Mutating an antibody Fv against a DUF6514 family protein

The starting design is an antibody Fv that sits against a largely helical surface of a DUF6514 family protein from uncultured Oscillibacter sp., mostly through its heavy-chain loops.

Target: MSGNDAHSSGHTYQYELYQMASAGSSSPYGILGRERLGGAWATVAVIAAFSDNREAVMRLAEKCTDLQLSPGQLLDVVSDFIAQESMDAPSRRKRGTQ

Starting design: VH: EVQLQQSGAELVKPGASVKLSCKASGYTFKNSIIHWVKQRPGRGLEWIGRIHPGFGLTKYNEKFKSKATLTVDKPSSTAYMQLSSLTSEDSAVYYCAREPLFGDYALDYWGQGTTLTVSS VL: QAVVTQESALTTSPGETVTLTCRSSTGAVTTSNYANWVQEKPDHLFTGLIGGTSNRLPGVPARFSGSLIGNKAALTITGAQTEDEAIYFCALRINREWVFGGGTKLTVL

Here is the predicted structure of the unmutated complex.
Amino acid sequence: MSGNDAHSSGHTYQYELYQMASAGSSSPYGILGRERLGGAWATVAVIAAFSDNREAVMRLAEKCTDLQLSPGQLLDVVSDFIAQESMDAPSRRKRGTQ
Amino acid sequence: EVQLQQSGAELVKPGASVKLSCKASGYTFKNSIIHWVKQRPGRGLEWIGRIHPGFGLTKYNEKFKSKATLTVDKPSSTAYMQLSSLTSEDSAVYYCAREPLFGDYALDYWGQGTTLTVSS
Amino acid sequence: QAVVTQESALTTSPGETVTLTCRSSTGAVTTSNYANWVQEKPDHLFTGLIGGTSNRLPGVPARFSGSLIGNKAALTITGAQTEDEAIYFCALRINREWVFGGGTKLTVL
């Protein structure tokens, strides 16, 4: 044991895919962030419904966890992801419609 | 100790491209953002953009979006900025600066700058 | 397009307290702008002093402090020293991008 909490083995923050139960939008996936406080995990950040790409959001959440991203910086990361996702996806959505 | 070592001065012709480098040491490269900044005499500092080595994400100032391309090579802990279609307006000193992912939005360490001269 | 404005130049003397300011064209500067202060010394030597409005960065002397004063970000040097003669840039986070001021040339006589 590292002398602290088993939940503290390398992680103070955890991020995971988030989808509200009532969300029916075309971009239903978001990210939820938790912080380990006193042996429990508390939700400290939520950015809802920003992407239609479940796998990409899951990978982003995994990277946020692996990097131990501060919750205060999550909004910038998601903003940059949204901007880059639009650039990476325009040919998927618009190619052939011209 | 944290260091950002930038590549040497460049003298290039209009219309060419150039790739500037910023080698990081003294910290875990993927745990920080690298920002690029342009300095011209009398013009102050202009933010060009940022790259997140750990996420592979970039953000550009709209002014530089068609001019600059930011990349990283994680194994060598090196950030790159390519500038294309060079003109005399691109003559400047270019800096890389670090922002830790765990900080309060701090540009804490700066490279020594790379002087780019675009001359006909 | 956001403009960040600083005093062009200030003169002080060793031992004096001097305050540099940083104003935004978009409105009052708040903690959500995460004001940074960066020092430039000769030969393009840039050093971060303050991040997140008031957080002194590691190794920065205690005479440097950051704050909000009125609608502006401020850098205060309490007991200026001759080696503080430099150009000081502020940077504000606006629309998730950094916008730099024009820099203040501080002369210490």
């Amino acid at each position: 044991m590292s002398g602290n909490d088993a939940h503290s083995s390398g992680h103070t923050y955890q991020y995971e895919l988030y989808q509200m139960a009532s969300a029916g939008s075309s971009s239903p996936y978001g990210i939820l962030g938790r912080e380990r406080l006193g042996g429990a995990w508390a939700t400290v950040a939520v950015i809802a419904a920003f992407s239609d790409n479940r796998e990409a959001v899951m990978r982003l959440a995994e990277k946020c966890t692996d990097l131990q991203l501060s919750p205060g910086q999550l909004l910038d990361v998601v903003s940059d992801f949204i901007a880059q996702e639009s650039m990476d996806a325009p040919s998927r959505r618009k190619r052939g419609t011209q | 100790e944290v260091q950002l070592q930038q590549s040497g001065a460049e003298l290039v012709k209009p219309g060419a491209s150039v790739k500037l480098s910023c080698k990081a040491s003294g910290y875990t490269f993927k745990n920080s953002i690298i920002h690029w900044v342009k300095q011209r005499p009398g013009r102050g500092l202009e933010w060009i953009g940022r790259i997140h080595p750990g996420f592979g994400l970039t953000k550009y100032n709209e002014k530089f979006k068609s001019k600059a391309t930011l990349t990283v090579d994680k194994p060598s802990s090196t950030a790159y900025m390519q500038l294309s279609s060079l003109t005399s307006e691109d003559s400047a000193v270019y800096y890389c600066a670090r922002e830790p992912l765990f900080g309060d939005y701090a540009l804490d360490y700066w490279g020594q700058g790379t002087t780019l001269t675009v001359s006909s | 397009q956001a403009v960040v404005t600083q005093e062009s130049a200030l003169t002080t003397s060793p031992g004096e307290t001097v305050t540099l300011t940083c104003r935004s064209s978009t409105g009052a500067v708040t903690t959500s702008n995460y004001a940074n202060w960066v020092q430039e010394k000769p030969d393009h030597l840039f050093t971060g002093l303050i991040g997140g409005t008031s957080n002194r960065l590691p190794g920065v002397p205690a005479r440097f402090s950051g704050s909000l004063i009125g609608n502006k970000a401020a850098l205060t040097i309490t007991g200026a020293q001759t080696e503080d003669e430099a150009i000081y840039f502020c940077a504000l986070r606006i629309n998730r991008e950094w916008v730099f001021g024009g820099g203040t040339k501080l002369t210490v006589l």

Binder residues are marked HC (heavy chain) or LC (light chain) and numbered sequentially along each chain; unmarked residues are the target's. All structures and binding changes here are computed, not measured.

In CDR-H2, HC Phe55 lies on a mostly hydrophobic patch around Leu67 and Val77, while HC Arg50 and HC His52 hold Asp80. The CDR-H3 backbone hydrogen-bonds to Gln73, and LC Arg93 and LC Arg96 form salt bridges with Asp76.

Round 1. HC H52Q/LC R96K replaces the histidine bonded to Asp80 and an arginine that lies along Leu75 and pairs with Asp76. Predicted binding trails that of the running best, still the starting design. The lysine keeps the salt bridge but not the packing, and the glutamine only grazes Asp80. Either mutation could be responsible.

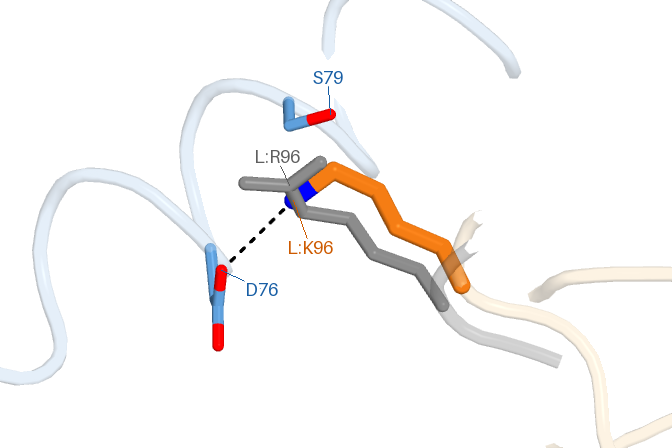
LC R96K near Asp76 and Ser79, with the old binder laid onto the new pose, the old side chain gray, the new one orange and target residues blue. Each close-up shows one of several predicted models, with close polar atoms joined by dashes; some don't hold up in repeat predictions, and the text doesn't count them.

Round 2. HC T58Y changes a CDR-H2 threonine that only brushes Asp80 and Gln84. The modelled complex seems more tightly bound, and the mutation is carried forward. The pose shifts, and the tyrosine rests against Gln84 while its backbone hydrogen-bonds to that residue. A larger side chain probably uses surface that threonine hardly reaches.

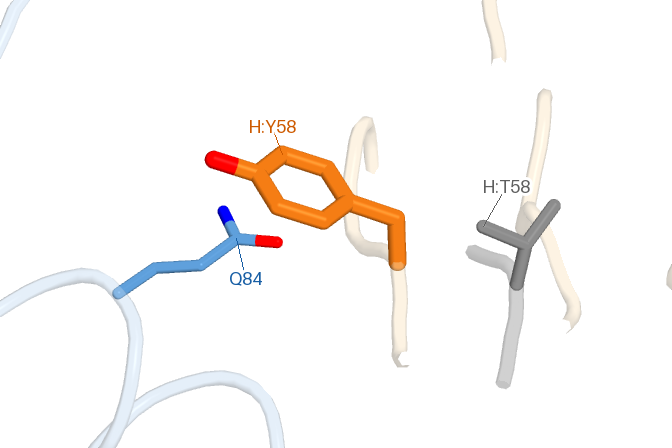
HC T58Y beside target Gln84.

Round 3. HC K30W/L57N alters a CDR-H1 lysine resting on Leu67 and a CDR-H2 leucine against Val77, Asp80 and Phe81. The pair is predicted to destabilize binding and is dropped. The tryptophan scarcely reaches Leu67; the asparagine bonds to the Val77 backbone but leaves Phe81. In the shifted pose, new polar contacts apparently fail to repay lost hydrophobic packing.

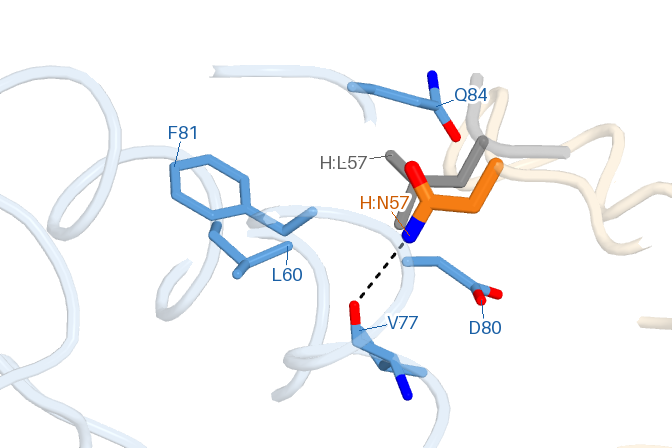
HC L57N with target Leu60, Val77, Asp80, Phe81 and Gln84.

Round 4. HC Y105F removes the hydroxyl from a CDR-H3 tyrosine that bonds to the Gly72 backbone and leans on Gln73. Computed binding surpasses that of the running best, so the mutation stays. The ring now lies against both Gly72 and Gln73. Perhaps the hydroxyl's bond does not cover the cost of taking it out of water.

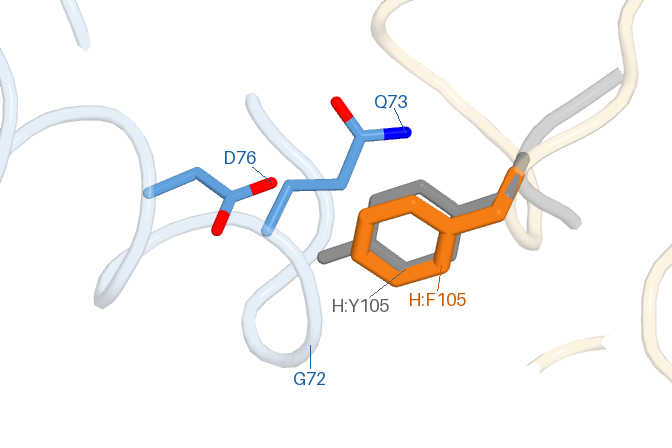
HC Y105F with target Gly72, Gln73 and Asp76.

Round 5. HC P100K/F102Y changes a CDR-H3 proline whose backbone bonds to Gln73 and a phenylalanine touching Tyr13. The predicted complex seems looser, and neither is kept. The lysine preserves the backbone bond, but the tyrosine leaves Tyr13 and HC Leu101 loses its bond to Gln73. Proline may help shape this loop, though it is not tested alone.

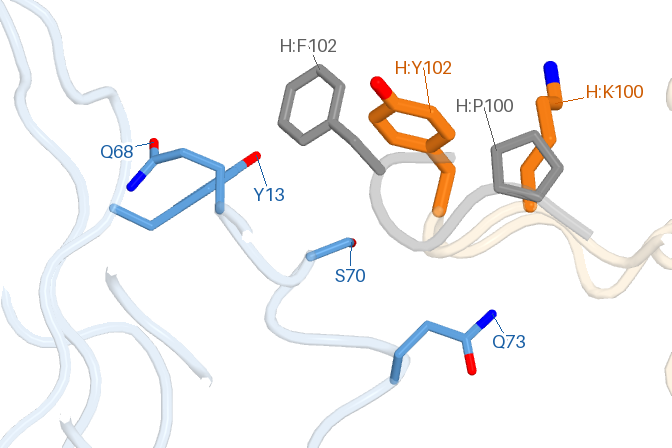
HC P100K/F102Y with target Tyr13, Gln68, Ser70 and Gln73.

Round 6. HC K30R/F105A replaces the lysine on Leu67 and the ring over Gly72 and Gln73. The computed effect on binding is destabilizing, and the running best stands. The arginine stays on Leu67 and adds a salt bridge to Asp66, whereas the alanine makes no lasting contact. Losing the ring is the likelier cause, although the pair cannot establish that.

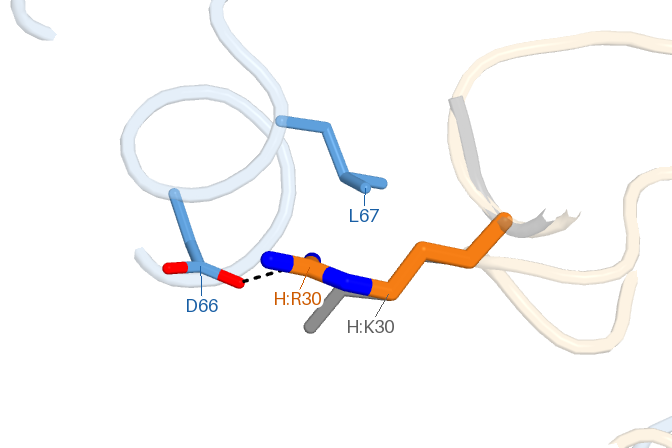
HC K30R beside target Asp66 and Leu67.

Round 7. HC G54R puts a long side chain on a CDR-H2 glycine that skims Lys63 and Leu67. Predicted binding falls far behind the running best, so glycine stays. The arginine reaches Asp66 and Leu67, but HC Lys30 loses Leu67 and HC Phe55 loses Leu69. It probably crowds its neighbours or strains the loop, despite the new salt bridge.

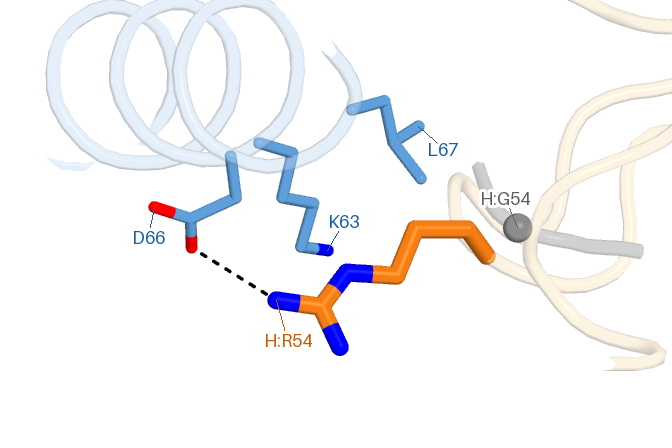
HC G54R with target Lys63, Asp66 and Leu67.

Round 8. HC F102G removes the ring that touches Tyr13. The modelled complex seems about as tightly bound, and the running best is unchanged. The pose shifts, leaving the glycine barely in contact while HC Glu99 gains a bond to Gln73. The Tyr13 contact looks dispensable, or at least replaceable.

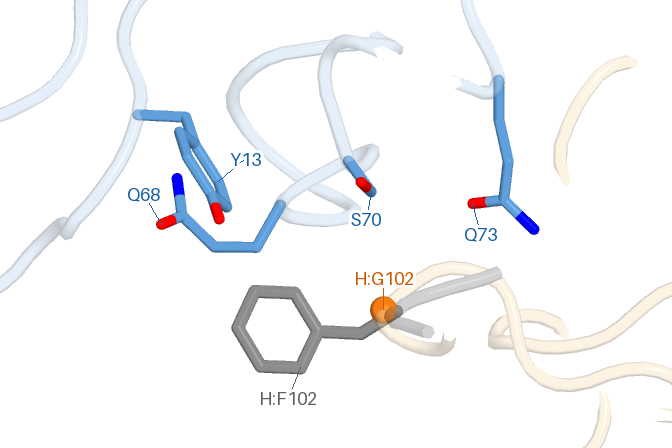
HC F102G with target Tyr13, Gln68, Ser70 and Gln73.

Round 9. HC Y58F trims a tyrosine that by now contacts Gln84 and the tail from Lys94 to Gly96, bonding to the Lys94 backbone. The prediction is neutral for binding, and tyrosine is retained. Phenylalanine loses the tail but keeps both interactions with Gln84, suggesting that these are what matter here.

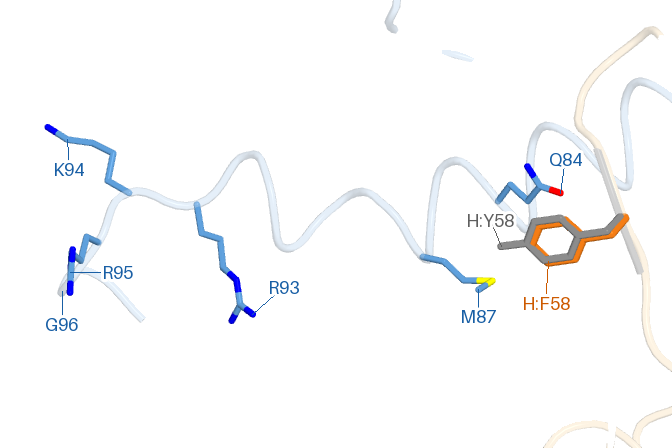
HC Y58F with target Gln84, Met87 and Arg93 through Gly96.

Round 10. HC G54N places a modest polar side chain at the glycine near Lys63 and Leu67. Computed binding trails the running best, and the mutation is discarded. The asparagine meets Leu67, but the pose moves and HC Phe55 again loses Leu69. Both replacements suggest that this loop needs glycine's small size or backbone freedom.

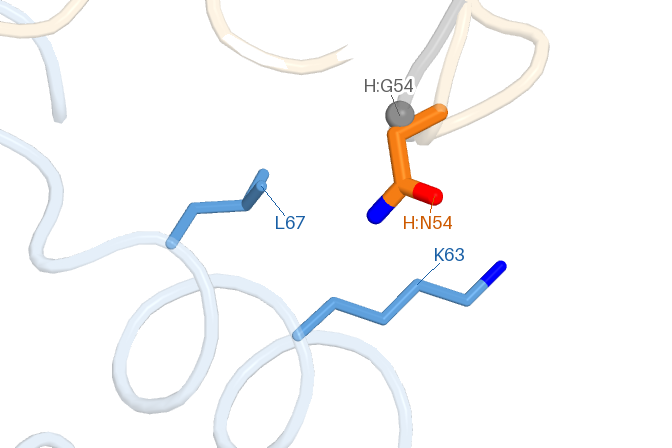
HC G54N beside target Lys63 and Leu67.

Round 11. HC F55L/LC R93Y changes the ring spanning Leu60, Lys63, Cys64, Leu67, Leu69 and Val77, and an arginine paired with Asp76. The predicted complex seems about as tight, and the pair is not adopted. Leucine reaches only Lys63, Leu67 and Val77, while tyrosine lies against Asp76 and hydrogen-bonds to it. One mutation may offset the other, or both may be tolerated.

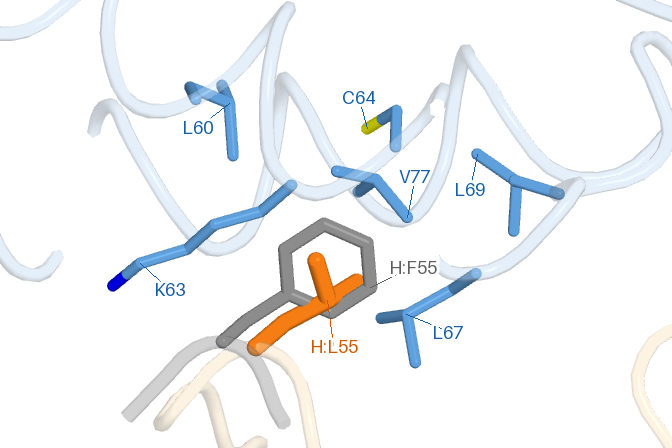
HC F55L with target Leu60, Lys63, Cys64, Leu67, Leu69 and Val77.

Round 12. HC H52E/E99I replaces the histidine bonded to Asp80 and a CDR-H3 glutamate at the fringe of Gln73. The pair is predicted to stabilize binding greatly and joins the running best. The mutated residues' own contacts do not explain this: HC Glu52 brings a like charge near Asp80, and HC Ile99 hardly meets the target. The benefit may be indirect, since HC Arg50 gains a salt bridge to Asp76 and the HC Leu101 backbone gains a bond to Ser70. Neither mutation can be credited alone.

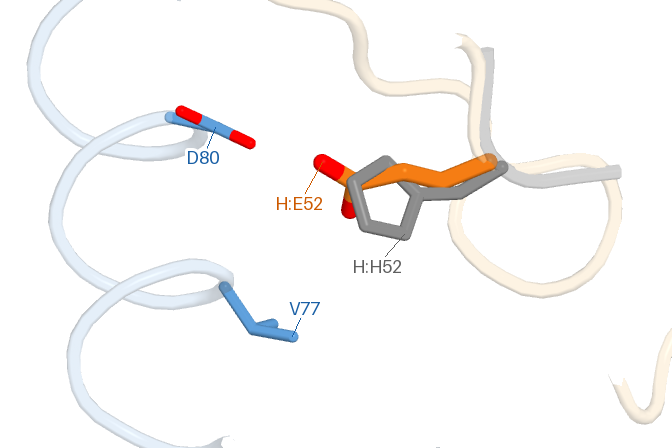
HC H52E beside target Val77 and Asp80.

Round 13. HC F55M swaps the ring on the hydrophobic patch for a flexible side chain. Predicted binding falls short of the running best, so phenylalanine remains. Methionine holds Lys63, Cys64, Leu67 and Val77 but misses Leu60 and Leu69. Reduced coverage is a plausible cause; leucine misses them too in round 11, where the accompanying mutation may mask the cost.

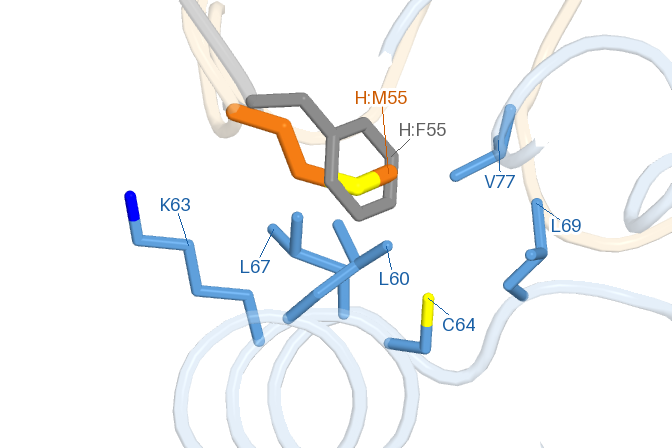
HC F55M with target Leu60, Lys63, Cys64, Leu67, Leu69 and Val77.

Round 14. HC N31L/E52N changes a CDR-H1 asparagine grazing Leu67 and the glutamate near Asp80. The modelled complex seems about as firmly bound, and the running best stands. Leucine settles on Leu67 and the like-charge pairing disappears, but HC Leu101 loses a bond to Ser70. These effects may cancel, and HC Glu52 does not appear essential.

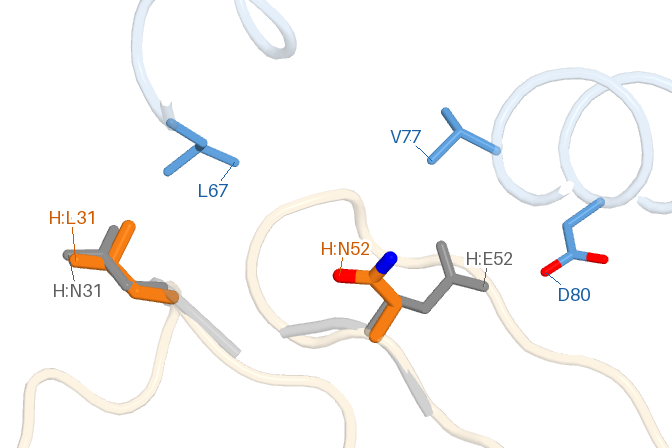
HC N31L/E52N with target Leu67, Val77 and Asp80.

Round 15. HC L101I/LC R93Y alters a CDR-H3 leucine that covers Leu67 and Leu69, with backbone bonds to Ser70 and Gln73, and an arginine paired with Asp76. The pair is computed to destabilize binding and is dropped. Isoleucine keeps the packing but loses one Ser70 bond, and tyrosine hydrogen-bonds to Asp76. That aspartate loses its salt bridges to both LC Arg93 and HC Arg50, which may explain the decline, though LC R93Y is tolerated in round 11's different setting.

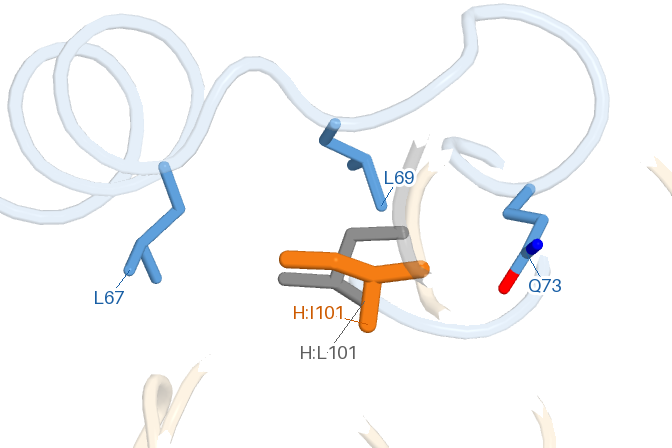
HC L101I with target Leu67, Leu69 and Gln73.

The overall best is the round 12 design, carrying HC H52E/T58Y/E99I/Y105F, and it is predicted to bind far better than the start.

Final design: VH: EVQLQQSGAELVKPGASVKLSCKASGYTFKNSIIHWVKQRPGRGLEWIGRIEPGFGLYKYNEKFKSKATLTVDKPSSTAYMQLSSLTSEDSAVYYCARIPLFGDFALDYWGQGTTLTVSS VL: QAVVTQESALTTSPGETVTLTCRSSTGAVTTSNYANWVQEKPDHLFTGLIGGTSNRLPGVPARFSGSLIGNKAALTITGAQTEDEAIYFCALRINREWVFGGGTKLTVL

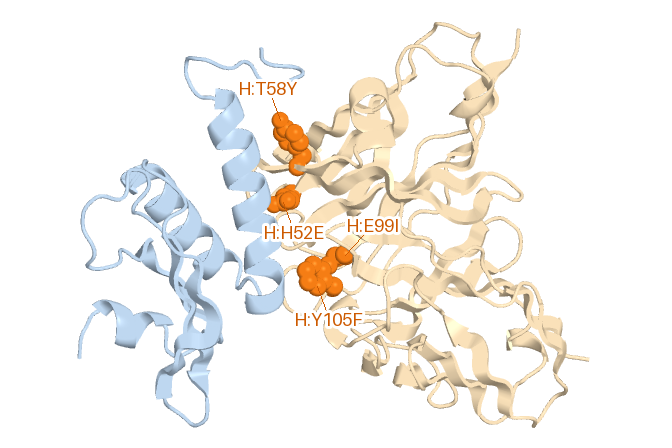
The whole final complex, with the target pale blue, the binder pale orange and side chains that differ from the start as orange spheres.

The predictions favor hydrophobic coverage of this target's helical face: phenylalanine at HC 55 across the Leu67 patch, flanked by leucines at HC 57 and HC 101. They also favor an aromatic ring at HC 58 against Gln84, hydroxyl optional, and phenylalanine at HC 105 over Gly72 and Gln73. In the confidently modelled final interface, HC Arg50 pairs with Asp76 and Asp80, LC Arg93 pairs with Asp76, and the CDR-H3 backbone bonds to Ser70 and Gln73. Isoleucine at HC 99 is favored together with the change at HC 52, while the ring at HC 102 appears optional. The changes to avoid are adding a side chain at HC Gly54 and giving up established packing for an extra salt bridge or hydrogen bond.